# Fitting a minibinder to an arginine-rich helical surface

The surface this binder covers is a mostly helical patch on a DesA/ISL3 alpha bundle tail domain-containing protein from Pseudomonadota. Leucines, alanines, a valine and a tryptophan form a nonpolar strip, with positively charged arginines around it. The binder is a helical miniprotein of 90 residues. Every structure and every statement about binding here comes from computational prediction, with nothing measured.

Target sequence: MLNAIIANRYELMANYARRIHRAALVEWLRLRAQGHSVELANLRSARRWLHRDARHIPTAQQRQASSAIQQSQVLTELVTMREQLRQLWTPSGESAEQLVAHLQAWLKKAEASGSETLHQFAAMLRAVRT

Starting binder: SSVSPELRRLQNILAKFFENVDRVGADDLADEVTDILFEKGDEFEDAVEDNGGEITPEADAQLAKDLIDAIEELKQRPKKAALIDEIEAQ

Here is the predicted structure of the unmutated complex.
């Protein structure tokens, strides 16, 4: 499982980014339906950046993206979990056993969450083949 | 402070749609719907801003109708119609 996930990491992270984009659409509709005009404007102005790697967001847009994420528990959780998942292929000196433990902890956290997005992505990770 | 019934209906339609698409693995369709709905939503918000920024229940109802119509149009495309029929049969 771990080796298959690392081998497919670019595809998996592209899929994760698309799921953040879908979650942002759902959040936009929720904010509109509730009449939360300020939060809606923040989300709309940042929406093209929310799902991108922070290193790929222009400096001028980083505060805007961070503000839009932080106003939403859903988006905050998804972005936080994405960064934790990236640790599996970030050089760190960790052993293969430590990386497997990180993956299992990540999956357990995702499956225990209230997020359908995280449940579905965890199922996708468990199904990844080399 | 009242929430448009049309927007609530759209939220339910979209939630069920994404749930069903994920079950059958139709990620490309989900991505296309997401992109189209965001683009139409942006055009709507731009039009609202150009007309003074007032958001009314009537405007929200029209937005919801336009977005539902966009989803239904995608269902009518021959290749995607077959996929959507499979999803809804689940």
């Amino acid at each position: 499982m771990l080796n298959a996930i690392i081998a497919n990491r670019y595809e998996l992270m592209a899929n994760y980014a698309r799921r953040i984009h879908r979650a942002a659409l759902v959040e936009w509709l929720r904010l509109r339906a509730q009449g939360h005009s300020v939060e809606l404007a923040n989300l709309r102005s940042a929406r093209r950046w929310l799902h991108r790697d922070a290193r790929h967001i222009p400096t001028a847009q980083q505060r805007q993206a961070s503000s839009a994420i932080q106003q939403s528990q859903v988006l905050t959780e998804l972005v936080t979990m994405r960064e934790q998942l990236r640790q599996l292929w970030t050089p760190s000196g960790e052993s293969a056993e430590q990386l497997v433990a990180h993956l299992q902890a990540w999956l357990k956290k995702a499956e225990a969450s209230g997020s359908e997005t995280l449940h579905q992505f965890a199922a996708m990770l468990r199904a990844v083949r080399t | 402070s009242s929430v448009s019934p049309e927007l609530r209906r759209l939220q339910n339609i979209l939630a069920k749609f994404f749930e069903n698409v994920d079950r059958v693995g139709a990620d490309d369709l989900a991505d296309e719907v997401t992109d189209i709905l965001f683009e139409k939503g942006d055009e709507f918000e731009d039009a609202v801003e150009d007309n003074g920024g007032e958001i009314t229940p009537e405007a929200d109802a029209q937005l919801a109708k336009d977005l539902i119509d966009a989803i239904e149009e995608l269902k009518q495309r021959p290749k995607k119609a077959a996929l959507i029929d499979e999803i809804e049969a689940q």

At the start, binder residues L14, F18, T34, L37 and F38 gather around target L25, while the binder's acidic side chains pair with target R18, R19, R22, R32, R44 and R47. Each trial makes substitutions in the template, meaning the best binder so far.

## The nonpolar strip and its charged rim

Trial 1. What happens when A30V, T34V and F38L put branched aliphatic side chains along binder helix 2?

Result: a large predicted loss. In the template, F38 lies against target H21, A24, L25 and R47, T34 meets target H21, R22 and L25, and A30 grazes target R22. The variant has no reliable placement on the target. Leucine may cover too little of the ring's footprint, but the substitutions cannot be judged separately here.

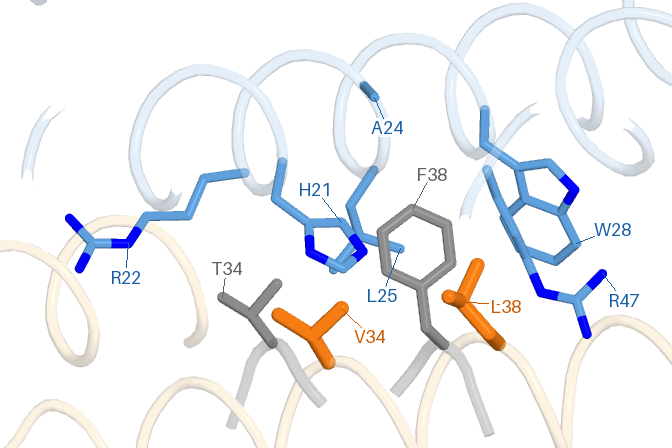
F38L and T34V are shown near target H21, R22, L25 and R47, with old side chains gray, new ones orange and target residues blue. Here and below, any dashes link polar atoms that lie close in one sampled model; the discussion ignores those that don't recur across predictions.

Trial 2. How does the binder respond when D22Q and E49F replace acids with an amide and an aromatic ring?

Result: the modelled interaction gets much weaker. D22 forms salt bridges with target R19 and R22 and a hydrogen bond with target Q120, while E49 pairs with target R44. Neither replacement carries a charge, which may be why no dependable complex emerges.

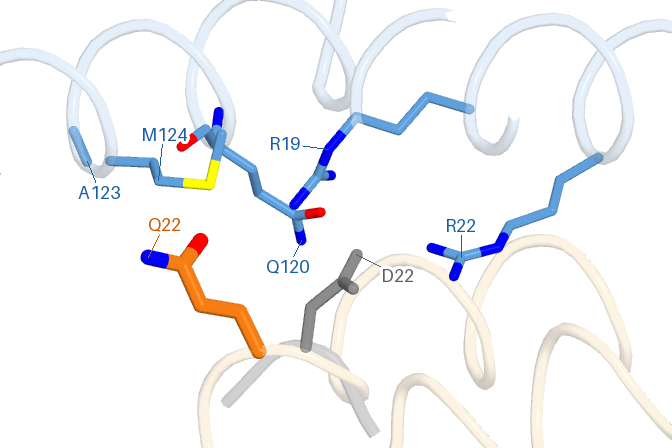
D22Q appears beside target R19, R22 and Q120.

Trial 3. What do L7A, D31L and L67Q, each on a different helix, do together?

Result: the predicted effect is strongly negative. L7 rests on target R32 and A33, D31 pairs with target R18, and L67 touches target W28. The variant's position is uncertain, but a shorter side chain, a missing charge and a polar amide beside tryptophan could each contribute.

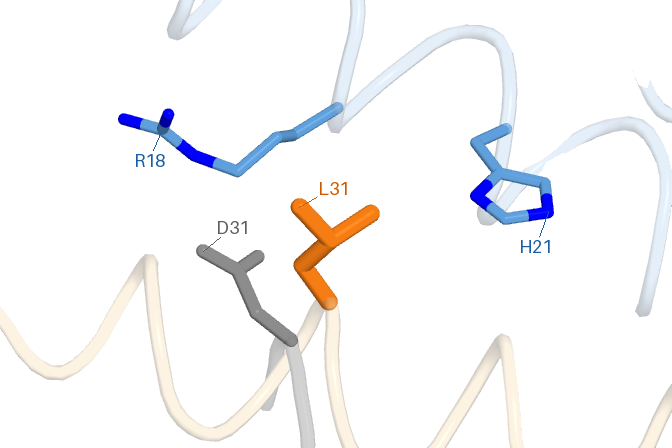
D31L is drawn with target R18 and H21.

Trial 4. Suppose the acids are rearranged through Q11E, D31T and D42E: what follows?

Result: predicted binding falls sharply. Q11 only brushes target L29, R30 and A33, whereas D31 pairs with target R18 and D42 with target R44 and R47. The new contacts cannot be read with confidence. Since net charge is unchanged, the location and reach of the acids may matter more than their total.

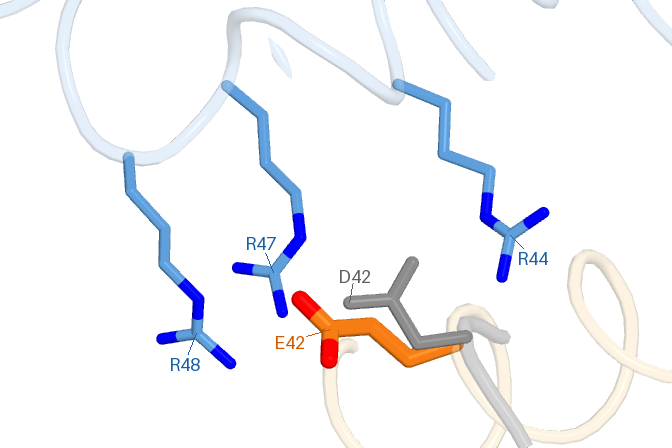
D42E is shown near target R44, R47 and R48, with the variant overlaid on the template.

Trial 5. What if acidic and aromatic side chains trade places on helix 2, through F38E, D42Y and E45W?

Result: a heavy predicted loss. F38 covers target A24 and L25, a poor setting for a charge. D42 forms salt bridges with target R44 and R47, and E45 with target R32, which aromatic rings cannot do. These mismatches plausibly explain why the model finds no convincing arrangement.

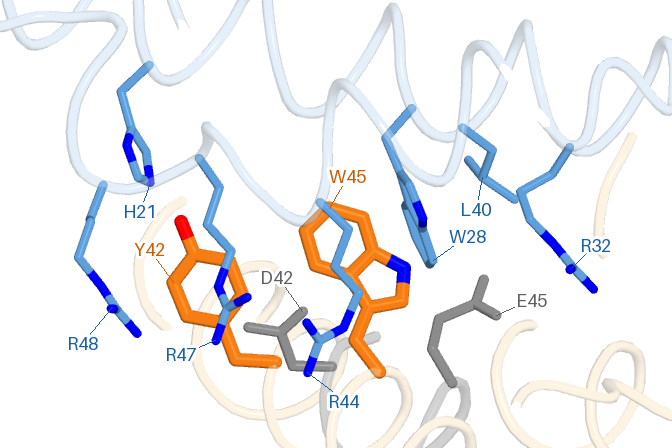
E45W and D42Y appear among target W28, R32, R44 and R47.

Trial 6. How do the hydrophobic replacements E19F, D22L and L67I fare?

Result: the modelled interaction is far weaker. E19 has no steady partner on the target, but D22 pairs with target R19 and R22, and L67 meets target W28. No trustworthy complex is available to inspect. As in trial 2, removing the charge of D22 is one possible cause.

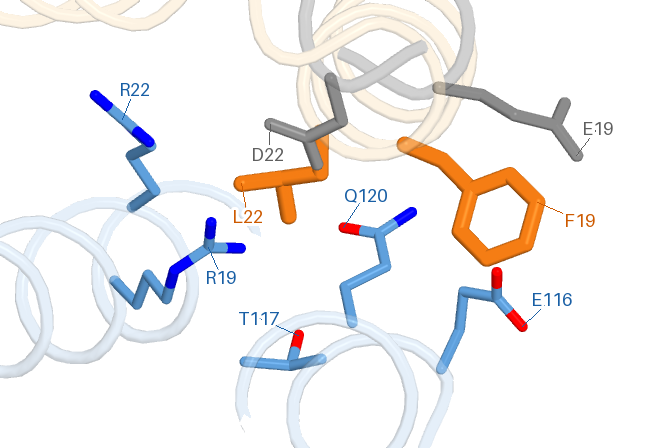
D22L and E19F are drawn near target R19, R22 and Q120.

Trial 7. What comes of D22P in helix 1 together with L37Y in helix 2?

Result: the predicted effect is negative, and large. The template's D22 reaches target R19 and R22, and its L37 leans on target L25, while the variant has no settled position. Proline removes the charge and can distort a helix, and tyrosine adds bulk and a hydroxyl, so either could be responsible.

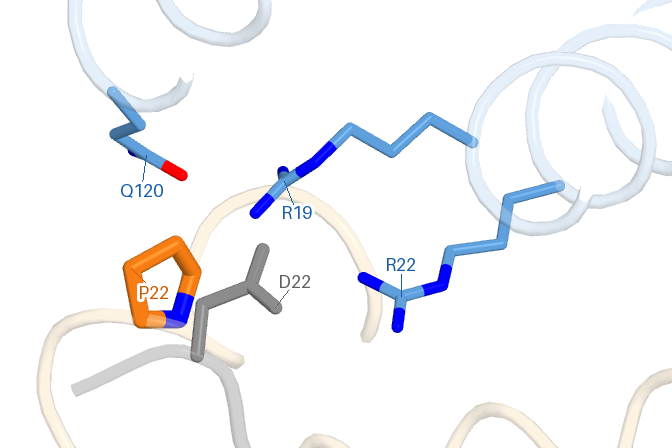
D22P is shown with target R19, R22 and Q120.

Trial 8. What happens when A30Y, F44Q and L63F redistribute the aromatic rings?

Result: predicted binding drops steeply. A30 and F44 only skim target R22 and R32, respectively, while L63 sits against target W28 and R32. The variant cannot be placed reliably. The new rings may crowd their neighbours, or losing F44 may loosen the binder's own packing.

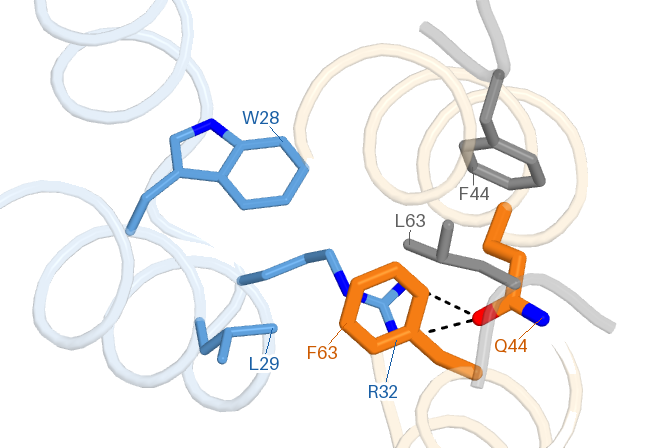
L63F and F44Q appear beside target W28, L29 and R32.

Trial 9. What do the nonpolar substitutions T34V in helix 2 and E88I in helix 4 bring?

Result: a large predicted gain, and both substitutions enter the template. T34 contacts target H21, R22 and L25, and V34 keeps the first two. Position 88 has no steady target contact before or after. Elsewhere, E19 gains a backbone hydrogen bond with target Q120, while D22 loses its salt bridge with target R22 and L63 its contact with target W28.

Valine replaces threonine's hydroxyl with a methyl group, which may suit a sheltered site. Still, the contacts do not explain so large a gain, and neither substitution is tested alone. T34V also occurs in trial 1, so a substitution can belong to both a losing and a winning set.

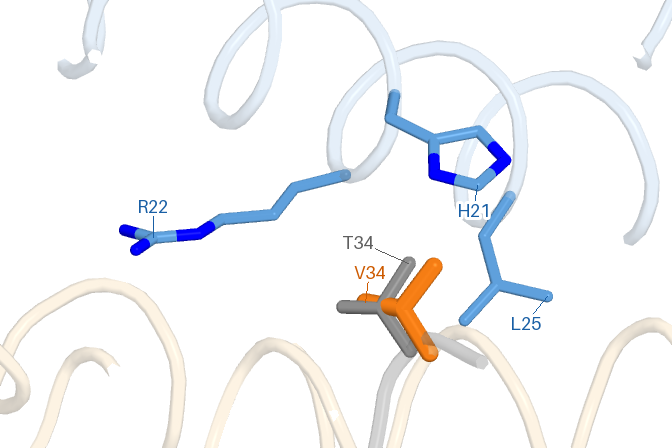
T34V is drawn against target H21, R22 and L25.

## Around target W28, R32 and R44

Trial 10. How does this template respond to an acid from L7D and a ring from L37F?

Result: the modelled interaction gets much weaker. L7 touches target L29 and A33, whereas D7 leaves the former and makes a salt bridge with target R32. F37 keeps the contact with target L25 and adds target W28 and R47. However, the binder shifts, and F38 comes away from target A24 and L25. The added contacts may not repay that disturbance at the centre.

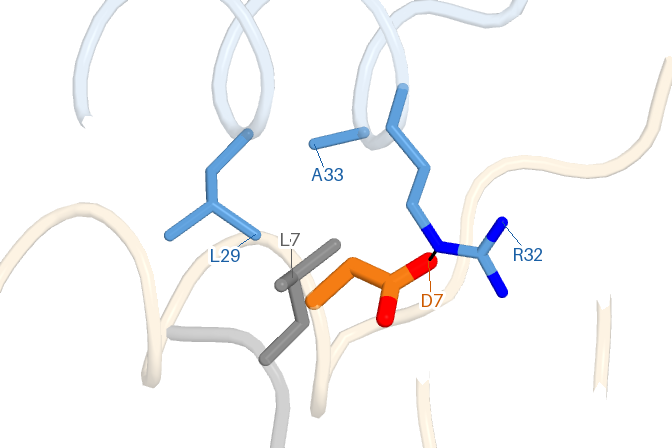
L7D appears with target L29, R32 and A33.

Trial 11. What if E45K reverses one charge on helix 2 and E49L removes another?

Result: a large predicted loss. E45 hydrogen-bonds to target W28 and pairs with target R32, and E49 pairs with target R44. The variant finds no clear seat, perhaps because lysine faces repulsion from these arginines and leucine offers them no countercharge.

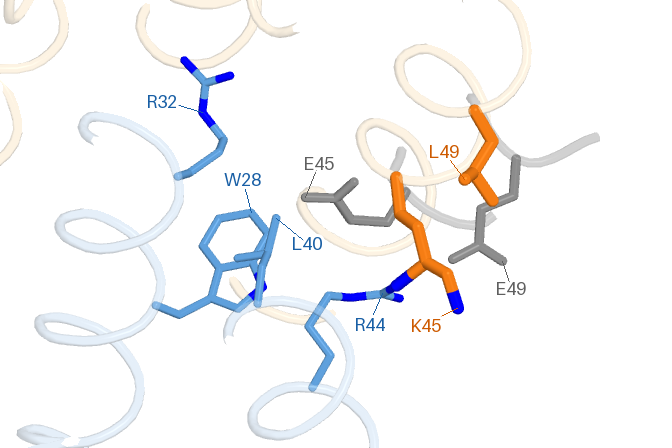
E45K and E49L are shown near target W28, R32 and R44.

Trial 12. What is the effect of D27Y in a binder loop, combined with the shorter acid of E45D?

Result: the predicted effect is strongly negative. D27 forms a salt bridge with target R22, whereas Y27 merely grazes that residue and its neighbours. D45 pairs with target R32 and R44 but lacks E45's hydrogen bond and packing with target W28. Glutamate's reach may matter here, although the lost loop charge is another candidate.

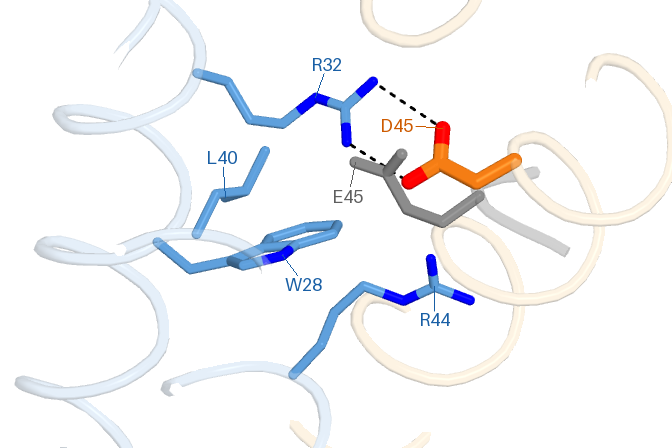
E45D is drawn among target W28, R32, L40 and R44.

Trial 13. How do A30Q and F38W on helix 2 fare alongside I55V in a loop?

Result: the modelled interaction gets weaker. Q30 turns a glancing contact with target R22 into a hydrogen bond, and W38 keeps the same partners as F38. I55 lies against target R32, G35 and S37, but V55 only brushes the arginine. F18 also loses contact with target L25, so reduced packing may outweigh the new bond.

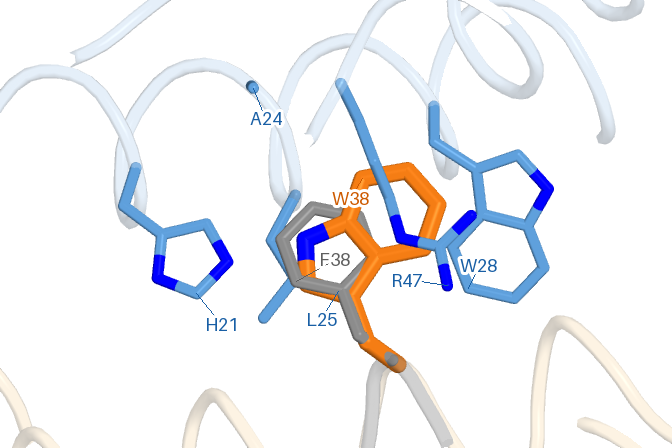
F38W appears beside target H21, A24, L25, W28 and R47.

Trial 14. What follows from L7R, E19L and F38G?

Result: predicted binding is far poorer. L7 meets target L29 and A33, E19 has a backbone hydrogen bond with target Q120, and F38 spans target H21, A24, L25, W28 and R47. The variant's contacts are uncertain. Glycine probably leaves a hollow and loosens the helix, while arginine brings positive charge toward a positive surface.

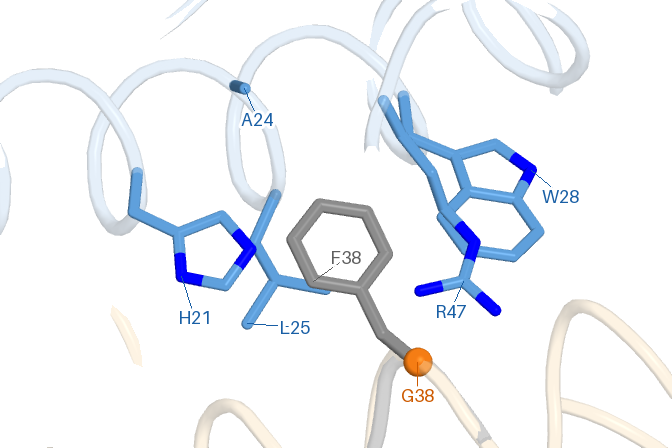
F38G is shown near target H21, L25, W28 and R47, with the variant overlaid on the template.

Trial 15. What happens when D28L and E45N neutralize acids and L63I moves a side-chain branch?

Result: a steep predicted loss. D28 has no steady target contact, E45 engages target W28, R32 and R44, and L63 rests on target R32. No reliable complex is predicted. Asparagine has neither glutamate's charge nor its length, which may account for part of the loss.

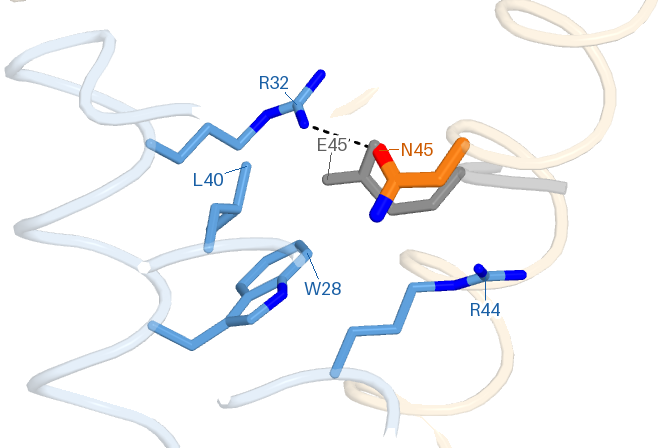
E45N is drawn with target W28, R32 and R44.

## Along binder helices 1 and 2

Trial 16. What if F18S takes a ring from helix 1 while D42Y adds one to helix 2?

Result: the modelled interaction weakens greatly. F18 covers target R22, L25 and V26, and D42 pairs with target R44 and R47. The variant has no well-defined position, plausibly because it gives up nonpolar cover and charge pairing at once.

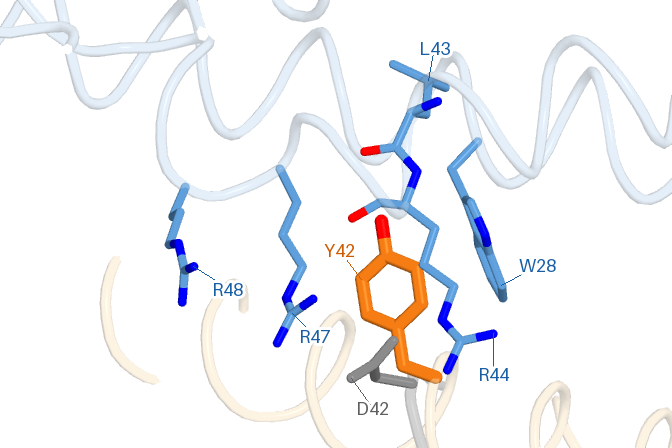
D42Y appears near target R44, R47 and R48.

Trial 17. How do D42Q and E45D, about a helical turn apart, affect the design?

Result: a predicted loss. Q42 lies against target R44 without D42's salt bridges to target R44 and R47. D45 pairs with target R32 and R44 but gives up E45's contact with target W28. That contact also disappears in trial 12, which suggests a role for side-chain length, though neither trial isolates it.

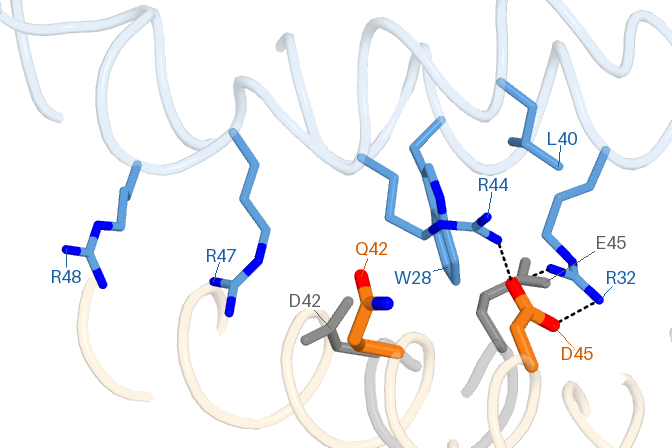
E45D and D42Q are shown among target W28, R32, R44 and R47.

Trial 18. What do the smaller side chains of F38L and L63G do?

Result: the predicted effect is sharply negative. L38 keeps target H21, L25 and R47 but misses target A24 and W28, which F38 reaches. L63's contact with target R32 vanishes with glycine. The salt bridges from E45 to target R32 and from E49 to target R44 also go, suggesting that nonpolar packing helps hold the charged pairs in place.

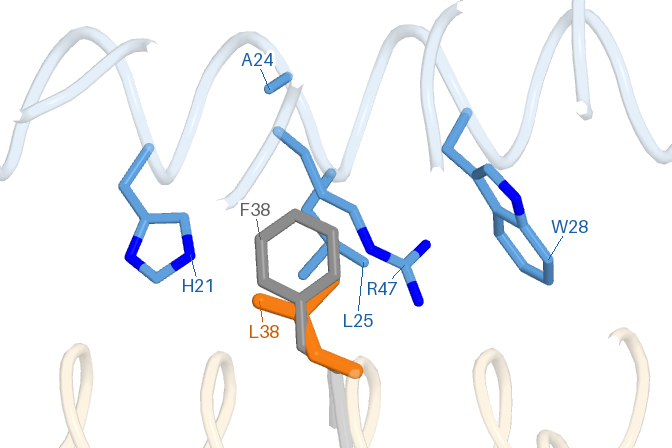
F38L is drawn beside target H21, A24, L25, W28 and R47.

Trial 19. What comes of Q11L in helix 1, with S1G and A26T in loops?

Result: the modelled interaction gets stronger, and all three substitutions join the template. Where Q11 only skims target L29, R30 and A33, L11 settles against target L29, R32 and A33. S1 and A26 have no steady target partners, but G1 makes a backbone-to-backbone hydrogen bond with target G35, and T26 lightly touches target R22.

The binder shifts, bringing A15 onto target L29 and E19 into a salt bridge with target R30, while L7 leaves target A33 and F18 leaves target V26. Leucine plausibly suits this nonpolar patch better than glutamine, but the credit belongs to the set.

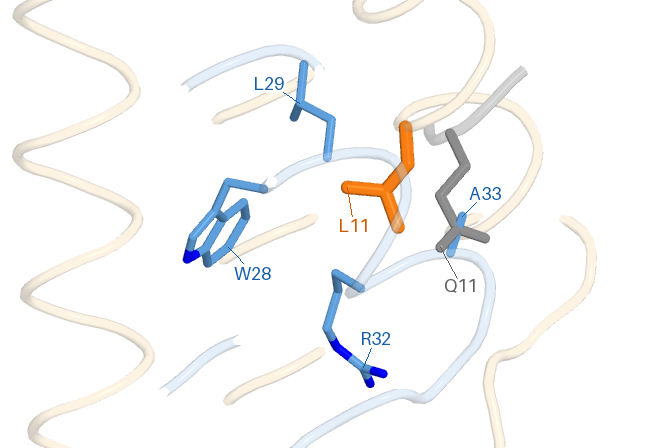
Q11L appears near target W28, L29, R32 and A33, with the old binder overlaid on the new placement.

## The whole interface

The best design overall comes from trial 19 and carries S1G, Q11L, A26T, T34V and E88I. Its interface is modelled with confidence, and its predicted binding is far better than that of the starting design.

Final binder: GSVSPELRRLLNILAKFFENVDRVGTDDLADEVVDILFEKGDEFEDAVEDNGGEITPEADAQLAKDLIDAIEELKQRPKKAALIDEIIAQ

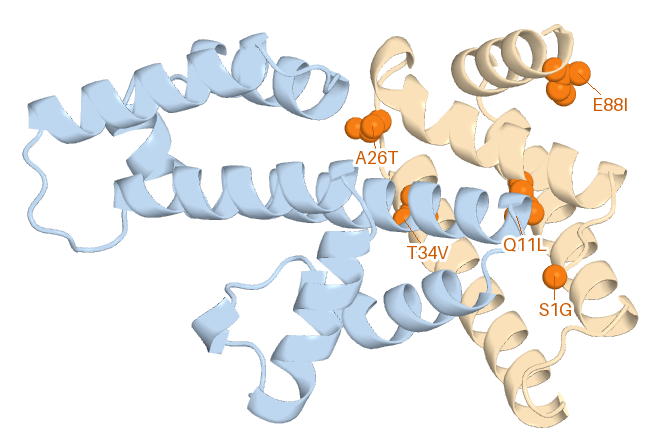
The final complex shows the target in pale blue and the binder in pale orange, with orange spheres marking side chains that differ from the start.

What does this target want from a binder? Every trial changes several positions, so the preferences are inferred. The predictions favor a nonpolar centre, with binder F18, V34, L37 and F38 around target L25. They also favor leucine at binder position 11 against target L29 and A33, and binder F44 and L63 against target W28 and R32. Every set that replaces F38 brings a predicted loss, whether the new side chain is smaller, larger or charged.

Around that centre, the predictions favor well-placed acids: binder D22 for target R19 and R22, binder D31 for target R18, and binder D42 for target R44 and R47. At binder position 45 they favor glutamate, which is long enough to hydrogen-bond to target W28. They argue against neutralizing, reversing or resizing these acids, against hollowing out or charging the nonpolar centre, and against adding contacts at the cost of F38's fit on target A24 and L25.